Scientist: The target is a type II toxin-antitoxin system HicA family toxin from Eubacteriales: MSKNLDDILKNKGDLKPRQVEKVFNANGWYIVRTNNHNIYKKKGRPELVIAPIGNMNWKTFRDTCKRCGMAM

The starting nanobody, numbered sequentially rather than by an antibody scheme, is: EVQLQESGGGLVQAGGSLRLSCAASGSISSINRMGWYRQAPGKQREVVAVIFSDGDIDYVDSVKGRFTISRDNAKNTVYLQMNSLKPEDTAVYYCNVPVSSDYGSSEWGKGTLVTVSS

In silico complex, binder last:
Amino acid sequence: MSKNLDDILKNKGDLKPRQVEKVFNANGWYIVRTNNHNIYKKKGRPELVIAPIGNMNWKTFRDTCKRCGMAM
Amino acid sequence: EVQLQESGGGLVQAGGSLRLSCAASGSISSINRMGWYRQAPGKQREVVAVIFSDGDIDYVDSVKGRFTISRDNAKNTVYLQMNSLKPEDTAVYYCNVPVSSDYGSSEWGKGTLVTVSS
């Protein structure tokens, strides 16, 4: 994870949807559908990333970022 | 701060064409992708087309061969040419740019209504 992402995660607080979107967009993940969840895709990757419409648990956010190789 | 303004929507007969425009009022020089989305009544907002800074384009399958996205970086404008329109294309169309730390929270336009009658 990047230095900036590590700074965000050190607070161990749940993330607001806008914060999650900023990190995901910065790493090339863009919304493809939004309803009860935000569904993200990245060009060249087969998987989808799902985030809640509301606040995201910081551990889930950390694990998602790690799995997807995200940096800030 | 970047504000987005969609235009070009309207009422059109099936088989007809429309060209949507999305003009940005501020600098978008750092934007690496721009896209068009749509939301029909009672449905989720879904991607229609995305254009990337390297020139690659991704379309949802239902519009391939009928819709063409393009961008004019000098004018900070994104276009969606919609041909062979079907009633299923009826929706409010939104343009979108990625959220960034250098821009405000308004990265969606207000939308432009496209109605396709049979």

Colleague: Every structure and binding outcome here is computed rather than measured.

Scientist: Are the binder edits R33Q in CDR1, V50F in CDR2 and V99E in CDR3 together expected to enhance or reduce affinity?

Colleague: The starting design has no reliable pose, so its contacts are unknown. The edits are expected to reduce affinity. They remove a positive charge, add bulk and introduce a negative charge, but the variant cannot be placed reliably either. The start remains the parent sequence, our best so far.

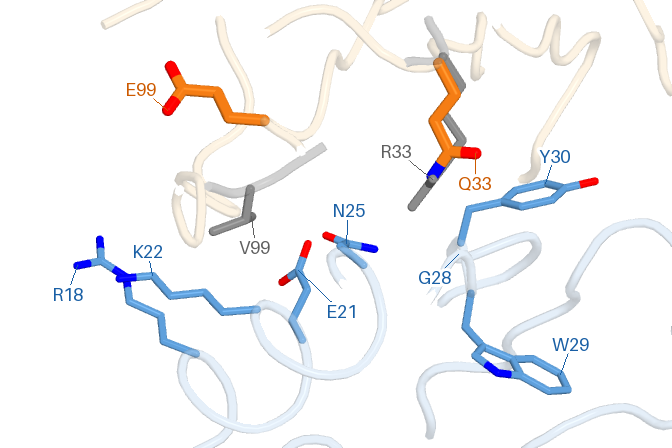
R33Q and V99E are shown with target residues including Arg18, Glu21 and Tyr30, with old side chains gray, new ones orange and the target's blue. In every panel, a dashed line is a polar contact in that particular model; only those that persist from model to model count as bonds in the text.

Scientist: Is a variant with D58F in CDR2 and P98L in CDR3 worse at binding than the parent sequence?

Colleague: Yes, it is predicted to be worse. Both new side chains are hydrophobic, and losing proline may loosen CDR3, but no dependable contacts explain the result.

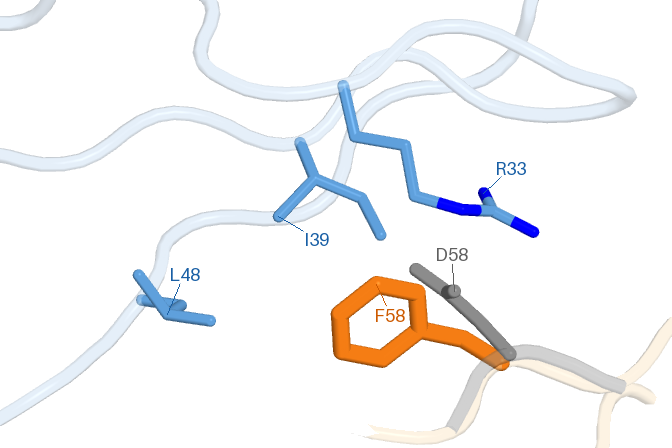
D58F is shown with target Arg33, Ile39 and Leu48, the old binder laid onto the new pose.

Scientist: How would you categorise F52L in CDR2 with P98Y in CDR3: enhancing, reducing or neutral?

Colleague: Affinity-reducing, as modelled. One loop loses an aromatic ring and the other gains one, while the binder's placement stays uncertain.

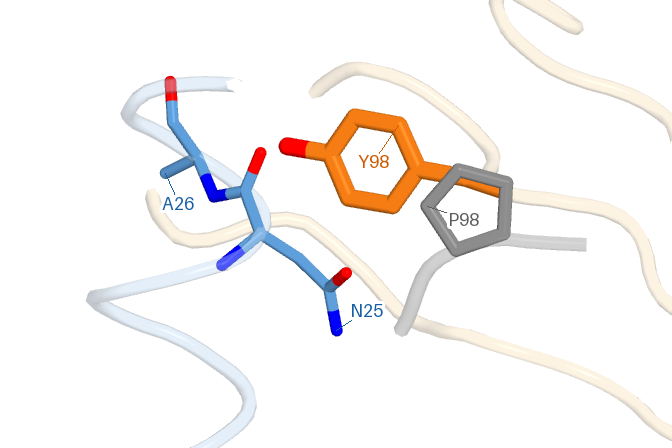
P98Y is shown with target Asn25 and Ala26.

Scientist: Does R33K alone make the binder stick better?

Colleague: No, predicted binding gets worse. Lysine keeps the charge, so arginine's reach or hydrogen bonding may matter in this sequence, though there is no trustworthy pose to support that.

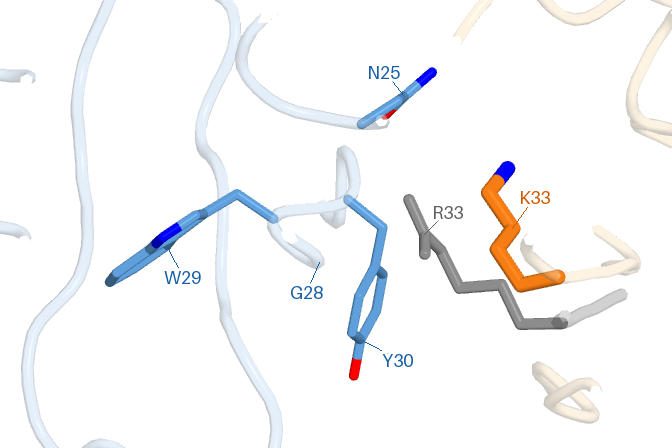
R33K is shown with target Asn25, Gly28, Trp29 and Tyr30.

Scientist: Would I regret ordering D58Q in CDR2 with S105F in CDR3?

Colleague: Probably, since computed binding declines. An acid becomes a neutral amide and a small polar residue becomes aromatic, with no clear binding mode emerging.

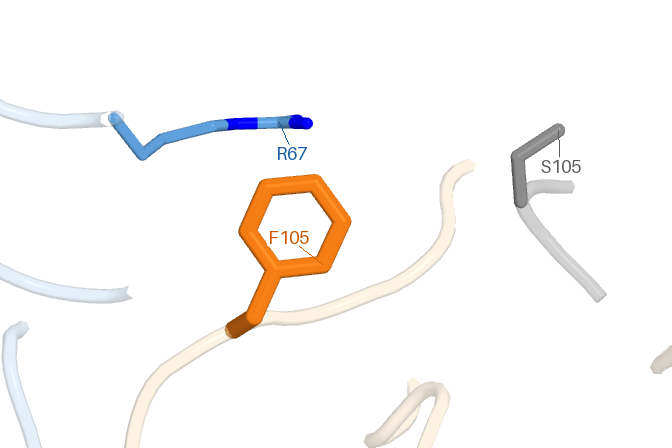
S105F is shown with target Arg67, the old binder laid onto the new pose.

Scientist: Would R33F, D58N and E107T, one in each CDR, disrupt binding?

Colleague: Yes, they are predicted to weaken it. Each removes a charge, but the complex is too uncertain to show which matters.

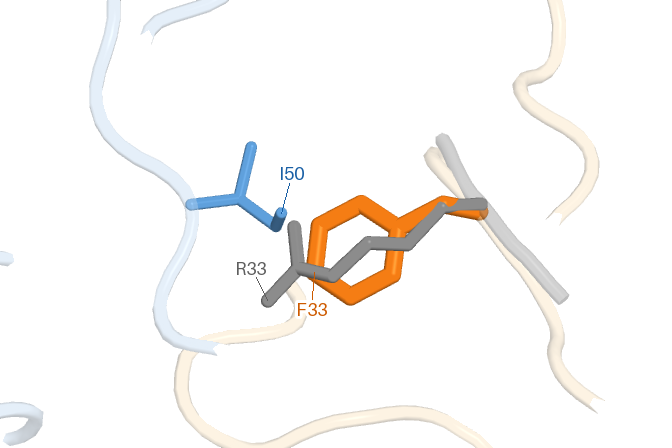
R33F is shown with target Ile50, the old binder laid onto the new pose.

Scientist: Should R33N with E107G raise or lower affinity?

Colleague: They are expected to lower it. Again, both positions lose their charges, and the cause is unresolved.

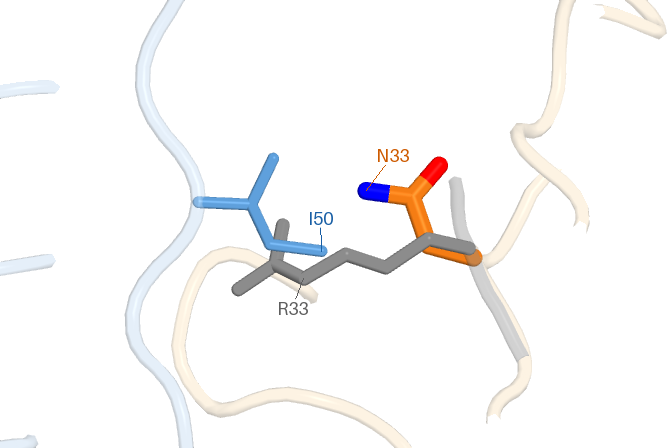
R33N is shown with target Ile50, the old binder laid onto the new pose.

Scientist: Is the variant with F52I and D56L in CDR2, plus S100K in CDR3, a worse binder than the parent sequence?

Colleague: Yes, in the prediction. CDR2 trades a ring and an acid for branched hydrophobic side chains, and CDR3 gains a positive charge. No convincing pose results.

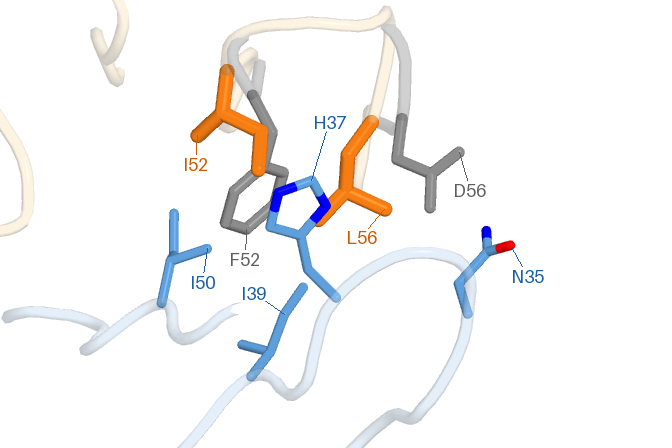
D56L and F52I are shown with target Asn35, His37, Ile39 and Ile50, the old binder laid onto the new pose.

Scientist: Which category fits V99I with S105K, both in CDR3?

Colleague: They are predicted to be affinity-reducing. One slightly enlarges a hydrophobic side chain and the other adds a long, charged one, but their effects cannot be separated here.

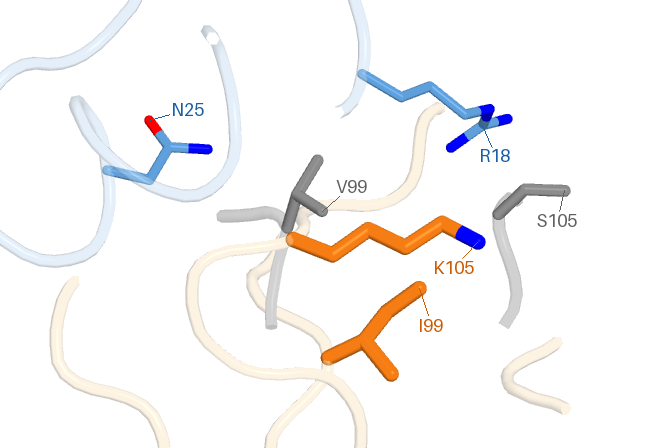
S105K and V99I are shown with target Arg18 and Asn25, the old binder laid onto the new pose.

Scientist: Do D54I in CDR2 and G104R in CDR3 help the binder stick?

Colleague: No, modelled binding worsens. Both make the binder more positive, but its position remains too doubtful to suggest a reason. The parent sequence is still the starting design.

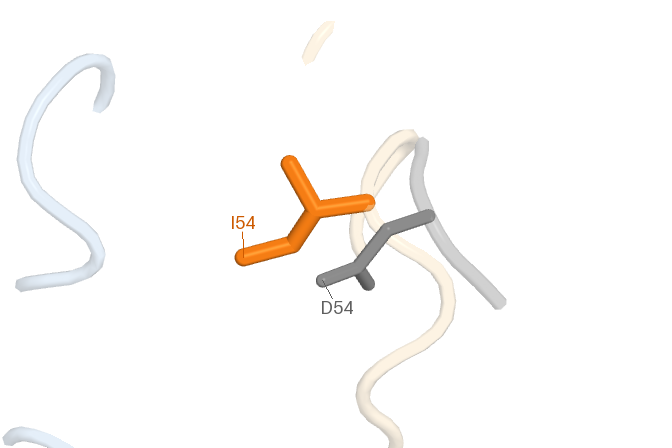
D54I is shown with the old binder laid onto the new pose and no target residue close enough to draw.

Scientist: Are S101G and Y103G, both in CDR3, edits I'd regret ordering?

Colleague: No, predicted binding improves, and both enter the parent sequence. There is now a credible pose, although neither glycine touches the target consistently. Glycine allows backbone shapes that other residues resist, so the loop may settle more easily, or removing the tyrosine may clear an obstruction. Either edit could be responsible.

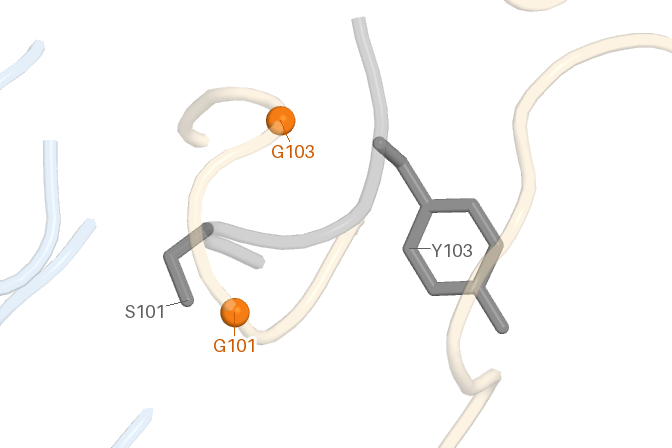
Y103G and S101G are shown with no target residue close enough to draw.

Scientist: Take F52Y with I57T in CDR2. What do the old residues touch, and would the edits disrupt binding?

Colleague: Binder Phe52 rests against target Tyr30, on a strand, and Ile57 hydrogen-bonds through its backbone to target Lys43, in a loop. Predicted binding does suffer, so neither edit is kept. The pose becomes unreliable again. The added hydroxyl might fit poorly beside Tyr30, or threonine might support the binder's backbone less well.

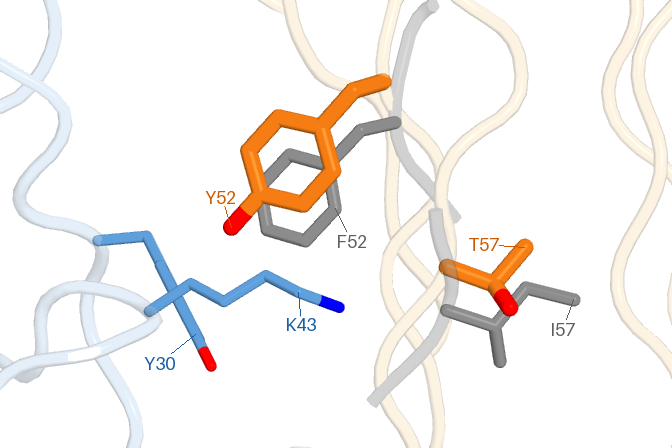
F52Y and I57T are shown with target Tyr30 and Lys43.

Scientist: Is S105N in CDR3 expected to enhance or reduce affinity?

Colleague: Binder Ser105 sits against a target helix, hydrogen-bonding to Arg18 and touching Glu21 and Lys22. The edit is expected to enhance affinity and is carried forward. Asn105 hydrogen-bonds to Glu21 and the backbone of Arg18 while lying against Arg18 and Lys22. Elsewhere, binder Trp108 gains contact with target Ile31. The amide reaches farther than serine's hydroxyl and has separate donor and acceptor groups, which probably suits this polar helix.

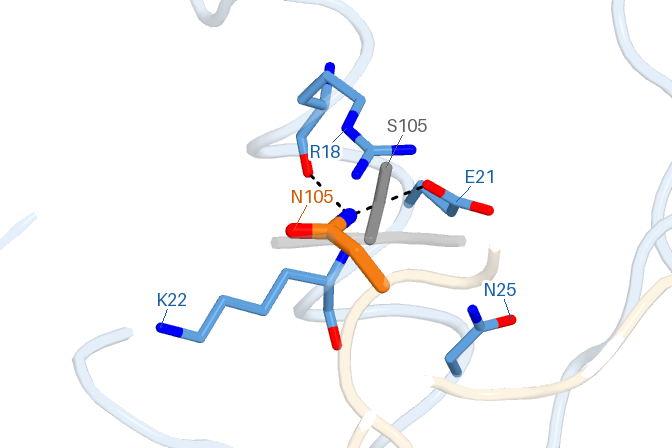
S105N is shown with target Arg18, Glu21, Lys22 and Asn25.

Scientist: Does the CDR3 variant with S100Y and G104K bind worse than the parent sequence?

Colleague: Binder Ser100 has no lasting contact, while the Gly104 backbone hydrogen-bonds to target Asn25. The variant is predicted to bind better and becomes the parent sequence. Tyr100 lies along target Glu21, Lys22 and Asn25 and hydrogen-bonds to Asn25, whereas Lys104 has no consistent partner.

The pose also shifts. Binder Arg33 gains a salt bridge to target Glu21, framework Val47 meets target Tyr30, and Phe52 reaches target Asn25. Binder Gln44 and Asp56 lose their packing against target Asn35 and Lys43 respectively, and binder Arg45 loses its backbone hydrogen bond with target Thr34. Tyrosine's broad ring covering the helix is a plausible reason for the gain, but neither edit appears alone.

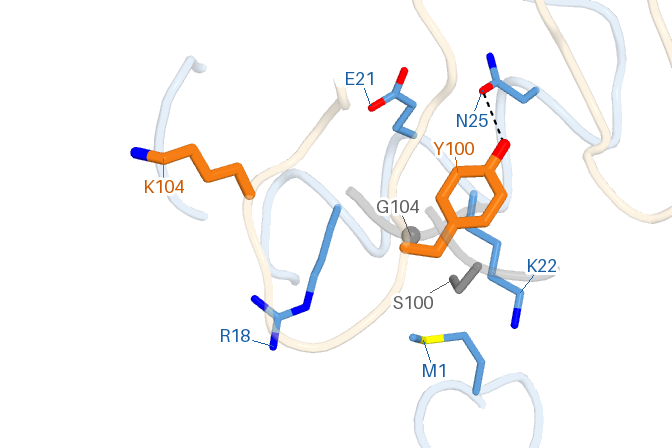
S100Y and G104K are shown with target residues including Glu21, Lys22 and Asn25, the old binder laid onto the new pose.

Scientist: How would you categorise R33H in CDR1 with F52N in CDR2?

Colleague: Binder Arg33 pairs with target Glu21 and touches Asn25, while Phe52 nestles against target Asn25, Gly28 and Tyr30. The edits are predicted to be strongly affinity-reducing and are dropped. The variant has no dependable pose. Histidine is shorter and mostly uncharged, and asparagine cannot cover the surface a phenyl ring does, so the binder may lose its hold on both helix and strand.

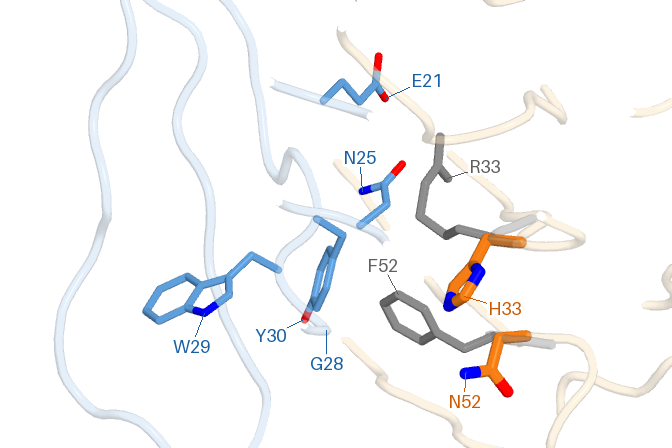
R33H and F52N are shown with target residues including Glu21, Asn25 and Tyr30, the variant laid onto the earlier design's pose.

Scientist: Does R33K make the current parent sequence stick better, given Arg33's contacts with target Glu21 and Asn25?

Colleague: No, predicted binding stays roughly where it is, and the parent sequence is unchanged. Lys33 still touches Asn25, but the salt bridge goes, as does a hydrogen bond from the binder's Gly101 backbone to target Arg18. That bridge therefore seems dispensable, which casts suspicion on F52N in the previous variant without clearing histidine. R33K is unfavorable in the starting design, so its effect apparently depends on the surrounding sequence.

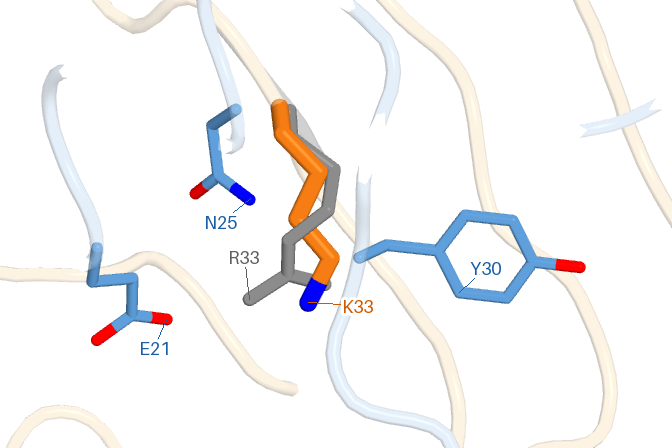
R33K is shown with target Glu21, Asn25 and Tyr30.

Scientist: Would I regret ordering R33K together with I57D in CDR2 and V99I in CDR3?

Colleague: Binder Arg33 has those same contacts, Ile57 has its backbone hydrogen bond to target Lys43, and Val99 only grazes target Arg18. Probably not: predicted binding improves, and all three edits join the parent sequence. Lys33 again keeps only its contact with Asn25. Asp57 retains the backbone bond and adds a salt bridge to Lys43, while the Ile99 backbone hydrogen-bonds to Arg18. Since R33K alone changes little, the gain likely comes from the new charge pair or a better seated CDR3.

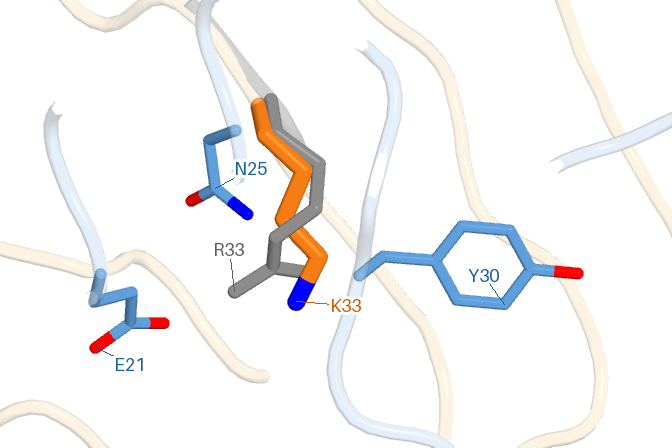
R33K is shown in this combined variant with target Glu21, Asn25 and Tyr30.

Scientist: Would the reversions K33R and I99V disrupt binding, given that Lys33 touches target Asn25 and Ile99 bonds to target Arg18?

Colleague: No, modelled binding looks about the same, and the parent sequence keeps Lys33 and Ile99. Arg33 regains the salt bridge to target Glu21 and touches Asn25 and Tyr30, while Val99 returns to a glancing contact with Arg18. Only I57D remains from the previous three edits, so its salt bridge to target Lys43 is the likeliest source of that improvement.

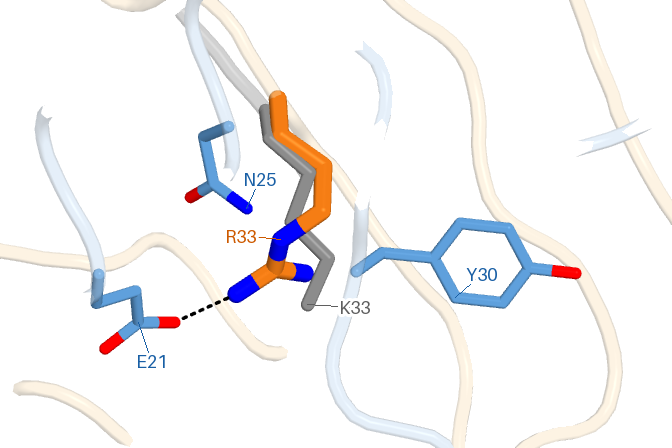
K33R is shown with target Glu21, Asn25 and Tyr30.

Scientist: Which design is best overall?

Colleague: The one carrying R33K, I57D, V99I, S100Y, S101G, Y103G, G104K and S105N. It is predicted to bind far better than the start, though confidence in its interface is only moderate. Its sequence is: EVQLQESGGGLVQAGGSLRLSCAASGSISSINKMGWYRQAPGKQREVVAVIFSDGDDDYVDSVKGRFTISRDNAKNTVYLQMNSLKPEDTAVYYCNVPIYGDGKNSEWGKGTLVTVSS

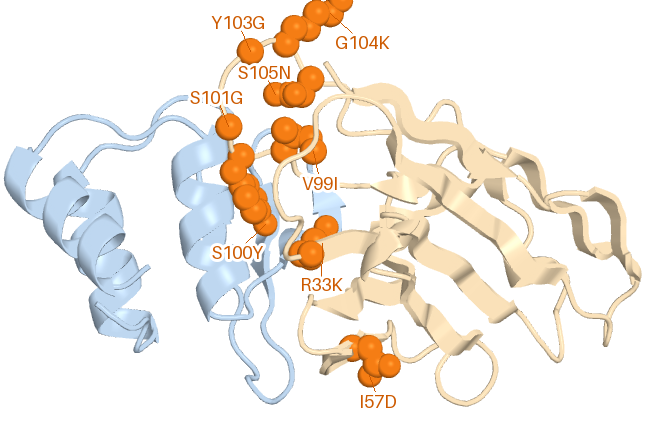
The whole final complex is shown with the target pale blue, the binder pale orange and side chains that differ from the start as orange spheres.

Scientist: What does this target want from a binder?

Colleague: Along the target helix bearing Arg18, Glu21, Lys22 and Asn25, the predictions favor side chains that combine packing with hydrogen bonding: asparagine at binder position 105 and, less certainly, tyrosine at 100. Asn105 helps when introduced, though it is not among the final design's contacts. Binder Asn32 and Lys33 engage target Asn25, Pro98 rests on Glu21, and the Ile99 backbone bonds to Arg18. Binder Glu107 also forms a salt bridge with Arg18, despite lying near the like-charged Glu21.

On the target strand, they favor aromatic and hydrophobic cover. Binder Val47, Val50 and Phe52 gather around target Tyr30, while framework Tyr37 and Val47 hydrogen-bond to the backbones of target Ile31 and Val32 respectively. At target Lys43 they favor acids, with the clearest evidence for Asp57. Binder Asp56 also forms a salt bridge there, and Asp58 touches Lys43 while hydrogen-bonding to Tyr30.

The predictions also favor the glycine pair at binder positions 101 and 103, and in the final setting accept either Lys33 with Ile99 or Arg33 with Val99. They discourage replacing Phe52, Asp58, Pro98 or Glu107, or removing the positive charge at 33. Every variant doing so fares worse, although each carries other edits that may share the blame.